Minibinder substitutions against a CheX-like domain

A protein that offers exposed β-strand edges poses a double chemical problem: a binder has to satisfy their backbone hydrogen bonds while fitting side chains to the greasy and polar patches beside them. The target here was a chemotaxis phosphatase CheX-like domain-containing protein from Lentisphaerota, and the binder was a 68-residue miniprotein. All structures and binding effects below were computed, not measured.

Target sequence: MKIEYVNPFVEATVHTFKSMCGVEPVRDGKLELKEAGFIGAYDLLGVLGLSGGVRGAILMTMDLEVGKKVVGAFLMEAIPEANADLMDGYGEILNIIAGAAAAKLEGMRINLALPTVVLGKNQQMHAKIGNPWVIIPMKFPEWGKFNIEISMEEA

Starting binder: MTQIVRLRLVPVDDPDEAVFRLRIDIVDDDGNRLTIDLDDTVPAENAEGFRVRHDGHEITADQAEREQ

Predicted starting complex, target first:
Amino acid sequence: MKIEYVNPFVEATVHTFKSMCGVEPVRDGKLELKEAGFIGAYDLLGVLGLSGGVRGAILMTMDLEVGKKVVGAFLMEAIPEANADLMDGYGEILNIIAGAAAAKLEGMRINLALPTVVLGKNQQMHAKIGNPWVIIPMKFPEWGKFNIEISMEEA
Amino acid sequence: MTQIVRLRLVPVDDPDEAVFRLRIDIVDDDGNRLTIDLDDTVPAENAEGFRVRHDGHEITADQAEREQ
């Protein structure tokens, strides 16, 4: 995966959370390159497939309490319980991030799938795409850590 | 638009435990497939603690055959 594909996703992530949630996330360390798509353990996983002129996916992972805060800000309402609104809002945020990144890469003709959201606890996940994954550690300074994870290649 | 999303409980070959690996398959119209396997095992009684939503719908898990 070319490094130039990463920055549009980072920029889209920061801009989306600022404009939609009123919070500015920051990088939380160095980018990580993983073979075989190893994913850390988190409570929330969002997955959005990328197709068209590319083949790949974008993932977003965070703990439940972080997700409640950021999705609560997105929906402008408190989310005391993990429910469908939390999961659907989480997926919509990921969709907005992916759309904003795709717009910065419009020459690649990226098509977005619909997001899939998994809610559980302390999960480790193994993605079997034969491409390297780039893991972008992020954090909300007051709420906690999350990751954006990307695998994308020209089709 | 046309993705098939399946959630499966894949039995782990551990003779002393009834544990599963959660597998998510996303397949698009072009036949591209993304498979996410959870490396951590979950006890069978905890499988209901996982929820998957796609396109405003809850996706229910199917029990997969044990892989040989």
């Amino acid at each position: 995966m070319k490094i130039e594909y990463v920055n549009p996703f980072v920029e889209a992530t920061v801009h989306t959370f600022k404009s939609m949630c009123g919070v500015e996330p920051v990088r939380d360390g160095k980018l990580e390159l993983k073979e075989a798509g190893f994913i850390g353990a988190y409570d929330l996983l969002g997955v959005l497939g990328l197709s068209g002129g590319v083949r790949g996916a974008i993932l977003m992972t965070m703990d439940l309490e972080v997700g409640k805060k950021v999705v609560g800000a997105f929906l402008m309402e408190a989310i005391p319980e993990a429910n469908a609104d939390l999961m659907d809002g989480y997926g919509e945020i990921l969709n907005i991030i992916a759309g904003a990144a795709a717009a910065k890469l419009e020459g690649m003709r990226i098509n977005l799938a619909l997001p899939t959201v998994v809610l559980g606890k302390n999960q480790q996940m193994h993605a079997k795409i034969g491409n390297p994954w780039v893991i972008i550690p992020m954090k909300f300074p007051e709420w906690g850590k999350f990751n954006i994870e990307i695998s994308m290649e020209e089709a | 638009m046309t993705q098939i999303v399946r959630l499966r409980l894949v039995p782990v070959d551990d003779p002393d435990e009834a544990v599963f690996r959660l597998r998510i398959d996303i397949v698009d119209d072009d036949g591209n497939r993304l498979t996410i396997d959870l490396d951590d095992t979950v006890p069978a009684e905890n499988a209901e603690g996982f929820r998957v939503r796609h396109d405003g719908h809850e996706i229910t898990a199917d029990q997969a055959e044990r892989e040989q």

Initially, the binder's third strand paired with target His126 and Lys128, and its fourth with target Val117 and Leu119. Each mutant was compared with the parent, the best design up to that point.

The predicted affinity of D37E+D39T came out ahead of the parent's. On the third strand, Glu37 kept the backbone bond to target His126. Asp39 had only grazed the target, whereas Thr39 packed on target Gln124 and hydrogen-bonded to it, including backbone to backbone. Threonine favors strands and may have extended the pairing, though neither substitution was tested alone. Both were carried forward.

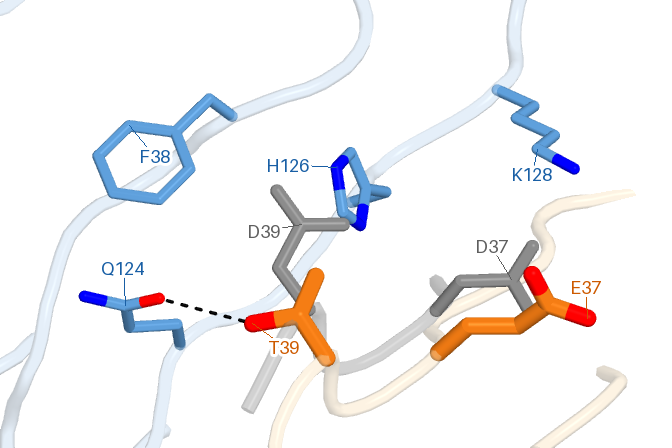
D37E+D39T near target Gln124, His126 and Lys128, with old side chains gray, new ones orange and target residues blue. Dashes in these pictures mark polar contacts in a single prediction; the discussion ignores those that don't recur across predictions.

D25H tended to worsen modelled binding. Neither side chain at this second-strand position held a steady target contact, and although binder Met1 gained packing on target Ala113, the contacts did not explain the decline.

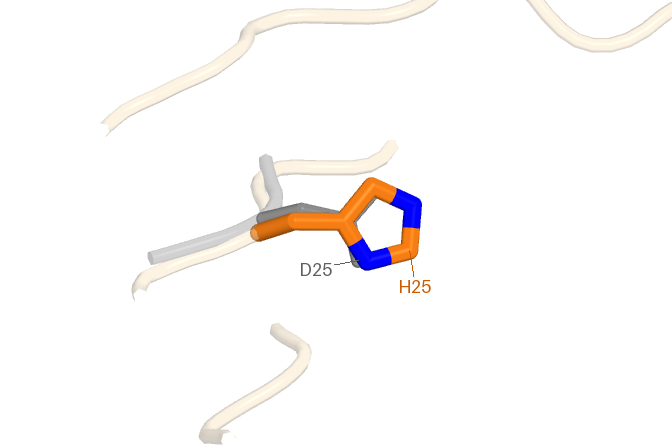
D25H, with no target residue close enough to draw.

In F50L+R53I, predicted recognition of the target was far poorer than in the parent, and no reliable binding arrangement emerged. The binder's loop residue Phe50 had rested on target Gly120 and Gln123. Its fourth-strand Arg53 had lain against target Ala84 and Met87 and formed a salt bridge with Asp88. Isoleucine cannot supply that charge, but losing the aromatic ring may also have mattered.

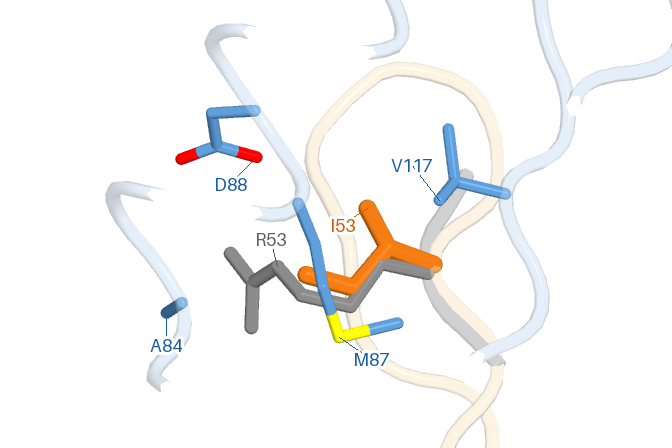
R53I beside target Ala84, Met87, Asp88 and Val117.

L38M+F50Q was predicted to perform far worse than the parent, and the model could not place it with confidence. Third-strand Leu38 had packed on target Gln123 and Met125. This mutant also lacked Phe50, which cast suspicion on that loss without isolating it.

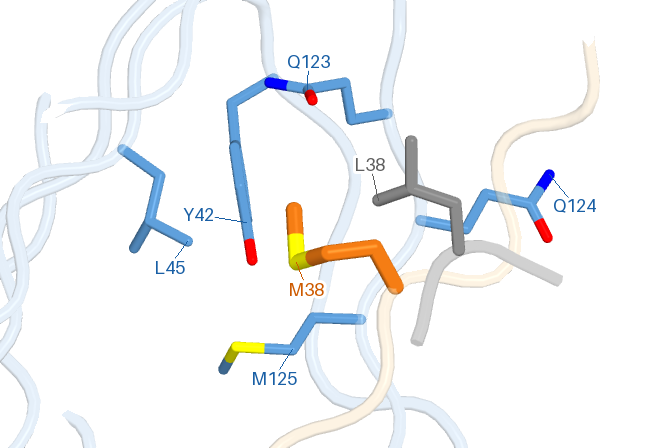
L38M near target Leu45, Gln123, Gln124 and Met125.

R53W was expected to bind far less avidly than the parent. Tryptophan kept the packing on target Ala84 and Met87 and the backbone bond to Val117, but a neutral hydrogen bond replaced the salt bridge to Asp88. Binder Arg51 also lost its packing on target Met87. This lone substitution suggested that bulk could not stand in for arginine's charge and flexibility.

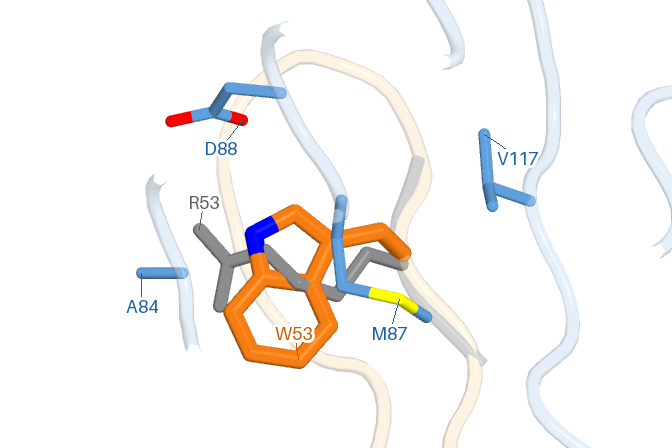
R53W beside target Ala84, Met87, Asp88 and Val117.

The computed affinity of F50W+G56A came out behind the parent's. Trp50 lay on target Val118 and Met125 instead of Gly120 and Gln123, while Ala56, like the glycine, merely brushed target Asp88. Binder Ile36 and Leu38 each lost some packing, so the larger ring may have crowded the third strand.

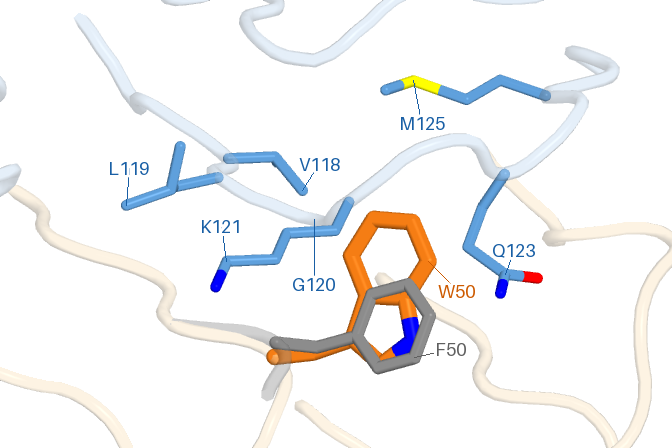
F50W among target Val118, Gly120, Gln123 and Met125.

M1K+L38K left predicted binding about the same, and the parent was kept. Position 1 hardly reached target Ser51 in either form. Lys38 lost target Gln123 but still packed on Met125, plausibly because lysine's long hydrocarbon stem can partly imitate leucine.

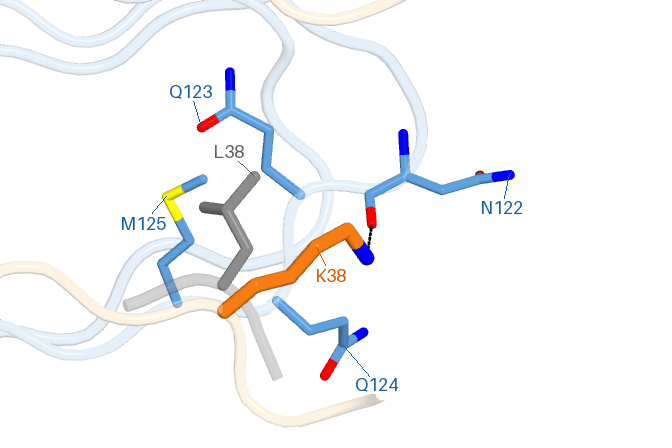
L38K near target Gln123, Gln124 and Met125.

In G49W+R51D, modelled recognition was poorer than in the parent. Gly49, in the binder's helix, had made little contact, whereas Trp49 packed on target Gln123 and formed a backbone bond with Lys121. Asp51 gained a salt bridge to that lysine and kept the backbone bond to target Leu119, but lacked arginine's packing there. The binder shifted and lost contacts with target Val47, Leu114 and Thr116, which may have outweighed the gains.

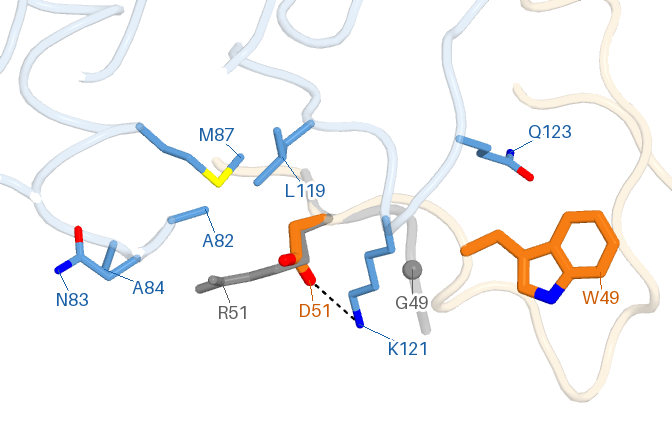
G49W+R51D near target Met87, Leu119, Lys121 and Gln123.

I26T was predicted to perform far better than the parent, and was carried forward. Second-strand Ile26 had packed on target Thr116, while the smaller, polar threonine only skimmed Ala113. The binder settled into a new position, with Ile24 taking over Thr116 and Met1 packing on target Ala113 and Leu114, although Leu34 and Ile36 lost some hydrophobic contacts. The benefit probably came from this reseating. In the new parent, Glu37 paired with target Lys128 and Thr39 with His126, a shift in strand register.

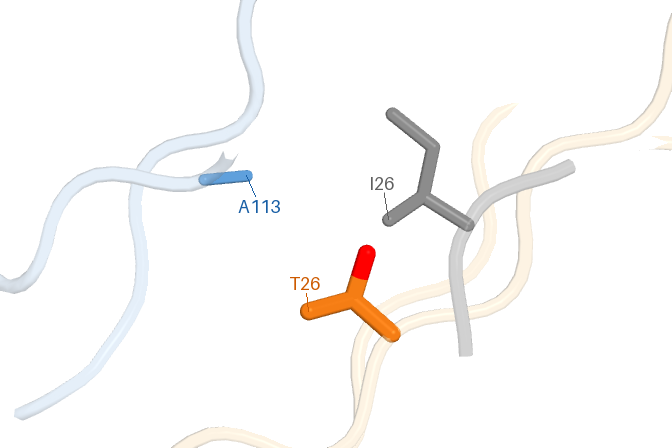
I26T near target Ala113, with the old binder laid onto the new pose.

E37R+G56Y was expected to bind far less avidly than this parent. Arg37 kept the backbone bond to target Lys128 but brought a positive charge close to it. Tyr56, replacing a loop glycine, packed on target Asp88 and Glu92 and hydrogen-bonded to the latter. The binder moved, and Ile24 left target Thr116. Either charge repulsion or the added bulk could have been responsible.

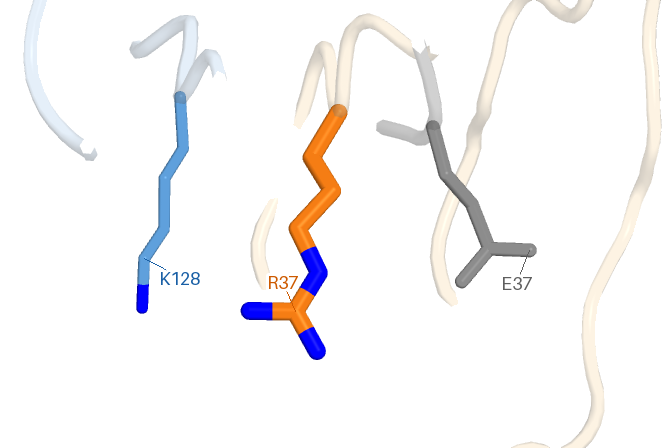
E37R beside target Lys128, with the old binder laid onto the new pose.

The predicted affinity of D25H, now made in the Thr26 background, came out about even with the parent's. Position 25 again had no stable target contact. The substitution was not kept, and the differing results suggested that its effect was indirect and depended on context.

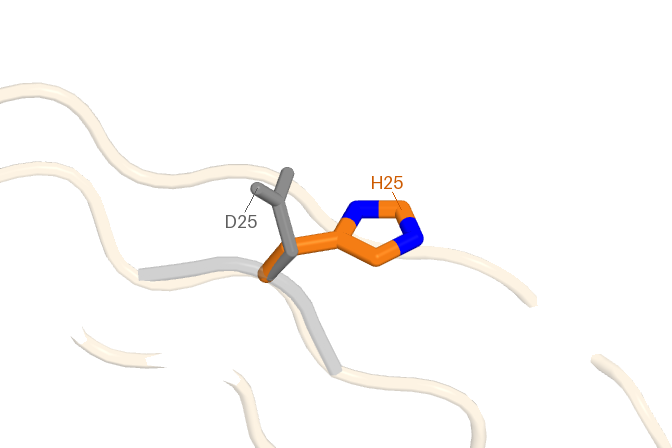
D25H in the Thr26 background, with no target residue near enough to show.

E17V+R51V tended to improve computed binding, and both substitutions were carried forward. Position 17, on the second strand, had no steady target contact before or after. Val51 reproduced arginine's packing on target Met87 and Leu119 and its backbone bond to Leu119, while binder Asp40 lost contact with target Met125. With no contact gained, valine's preference for strands was a possible explanation at either position.

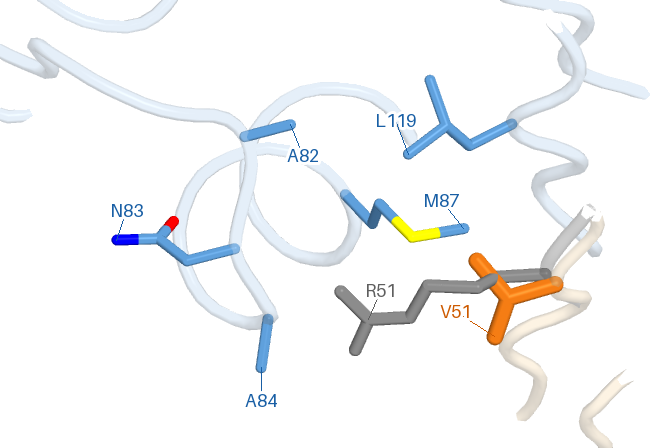
R51V beside target Ala84, Met87 and Leu119.

In V5M+D40L, predicted recognition was roughly equal to the parent's, and the parent stayed. First-strand position 5 remained at the fringe of target Thr116. On the third strand, Leu40 exchanged aspartate's contact with target Gln123 for packing on Leu45, Val118 and Met125. That hydrophobic patch suited leucine chemically, yet the pair brought no net benefit.

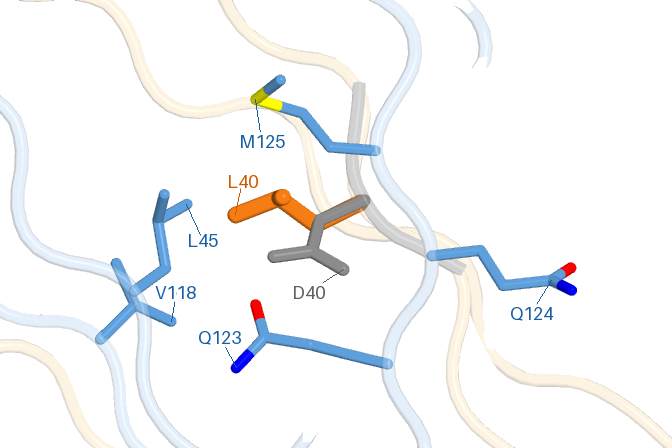
D40L among target Leu45, Val118, Gln123 and Met125.

N32Q performed on par with the parent in the predictions and was not adopted. Asn32, on the third strand, had scarcely reached target Gly52 and Asn111. The longer glutamine packed on Gly52 and hydrogen-bonded to its backbone, perhaps doing little more than replacing water.

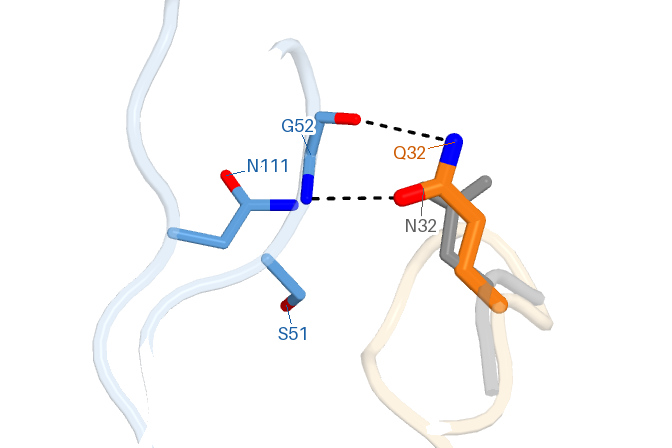
N32Q near target Ser51, Gly52 and Asn111.

I24L+D28R was expected to bind far less avidly than the parent. Both positions lay on the second strand, where Leu24 still packed on target Thr116. Asp28 had hydrogen-bonded to target Ser51, Asn111 and the Gly52 backbone, whereas Arg28 retained only packing on Ser51. The binder shifted, and its Asp30 lost a bond to target Asn111. The broken polar network was the likelier cause, though the leucine could have contributed.

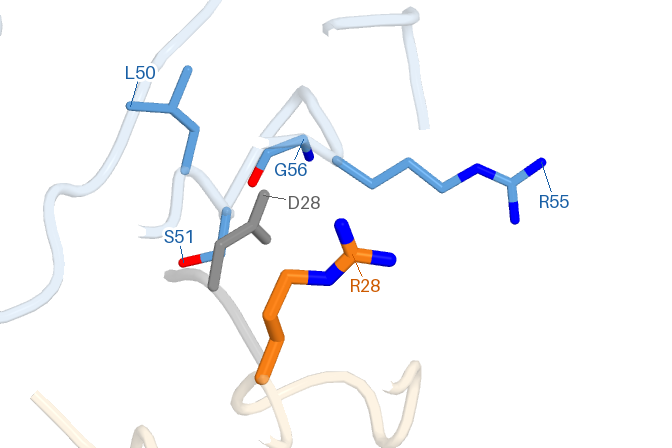
D28R near target Leu50, Ser51 and Arg55, with the old binder laid onto the new pose.

The modelled affinity of T39D+D55G came out far behind the parent's. Asp39 kept the backbone bond to target His126, and loop residue Gly55 traded packing on target Leu114 for a backbone bond to Pro115. The binder moved, losing the packing of Met1 and Ile24. Aspartate's weak strand preference and glycine's flexibility might each have loosened the fit.

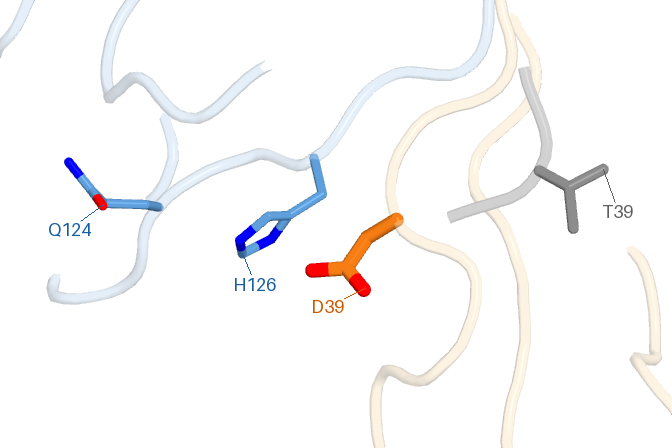
T39D near target Gln124 and His126, with the old binder laid onto the new pose.

The best design overall carried E17V+I26T+D37E+D39T+R51V. It was predicted to bind far better than the starting design, with a confidently modelled interface.

Final binder: MTQIVRLRLVPVDDPDVAVFRLRIDTVDDDGNRLTIELTDTVPAENAEGFVVRHDGHEITADQAEREQ

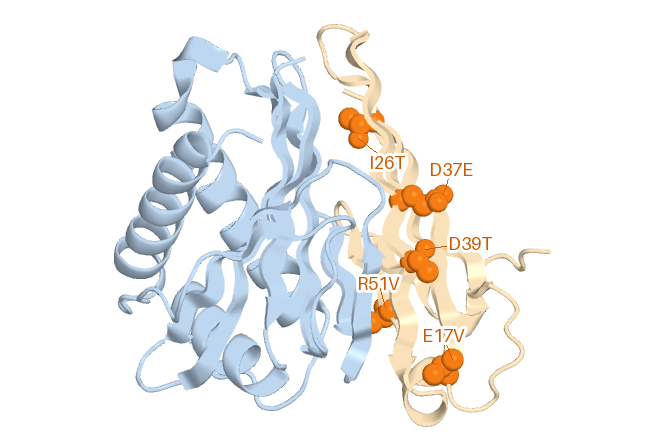
The whole final complex, with the target pale blue, the binder pale orange and side chains that differ from the start as orange spheres.

For this target, the predictions favored backbone pairing along two edges: binder Glu37, Thr39 and Thr41 with target Lys128, His126 and Gln124, and binder Val51 and Arg53 with target Leu119 and Val117. Strand-forming side chains at 39 and 51 appeared in improved mutants. Binder Leu34, Ile36, Leu38, Phe50 and Val52 supplied hydrophobic cover around target Val47, Val118, Met125 and Ile129, with Ile24 on Thr116. The clearest single-substitution preferences were threonine over isoleucine at 26 and arginine over tryptophan at 53, opposite target Asp88. Paired substitutions gave weaker support for keeping Phe50, Asp55 and a short hydrogen-bond acceptor at 28.

The predictions argued against removing the charge at 53 and, less certainly, against a positive residue at 37 or bulky aromatics at 49 and 56. New contacts at 32 and 40 brought no clear gain, and added contacts elsewhere did not pay when existing packing was lost.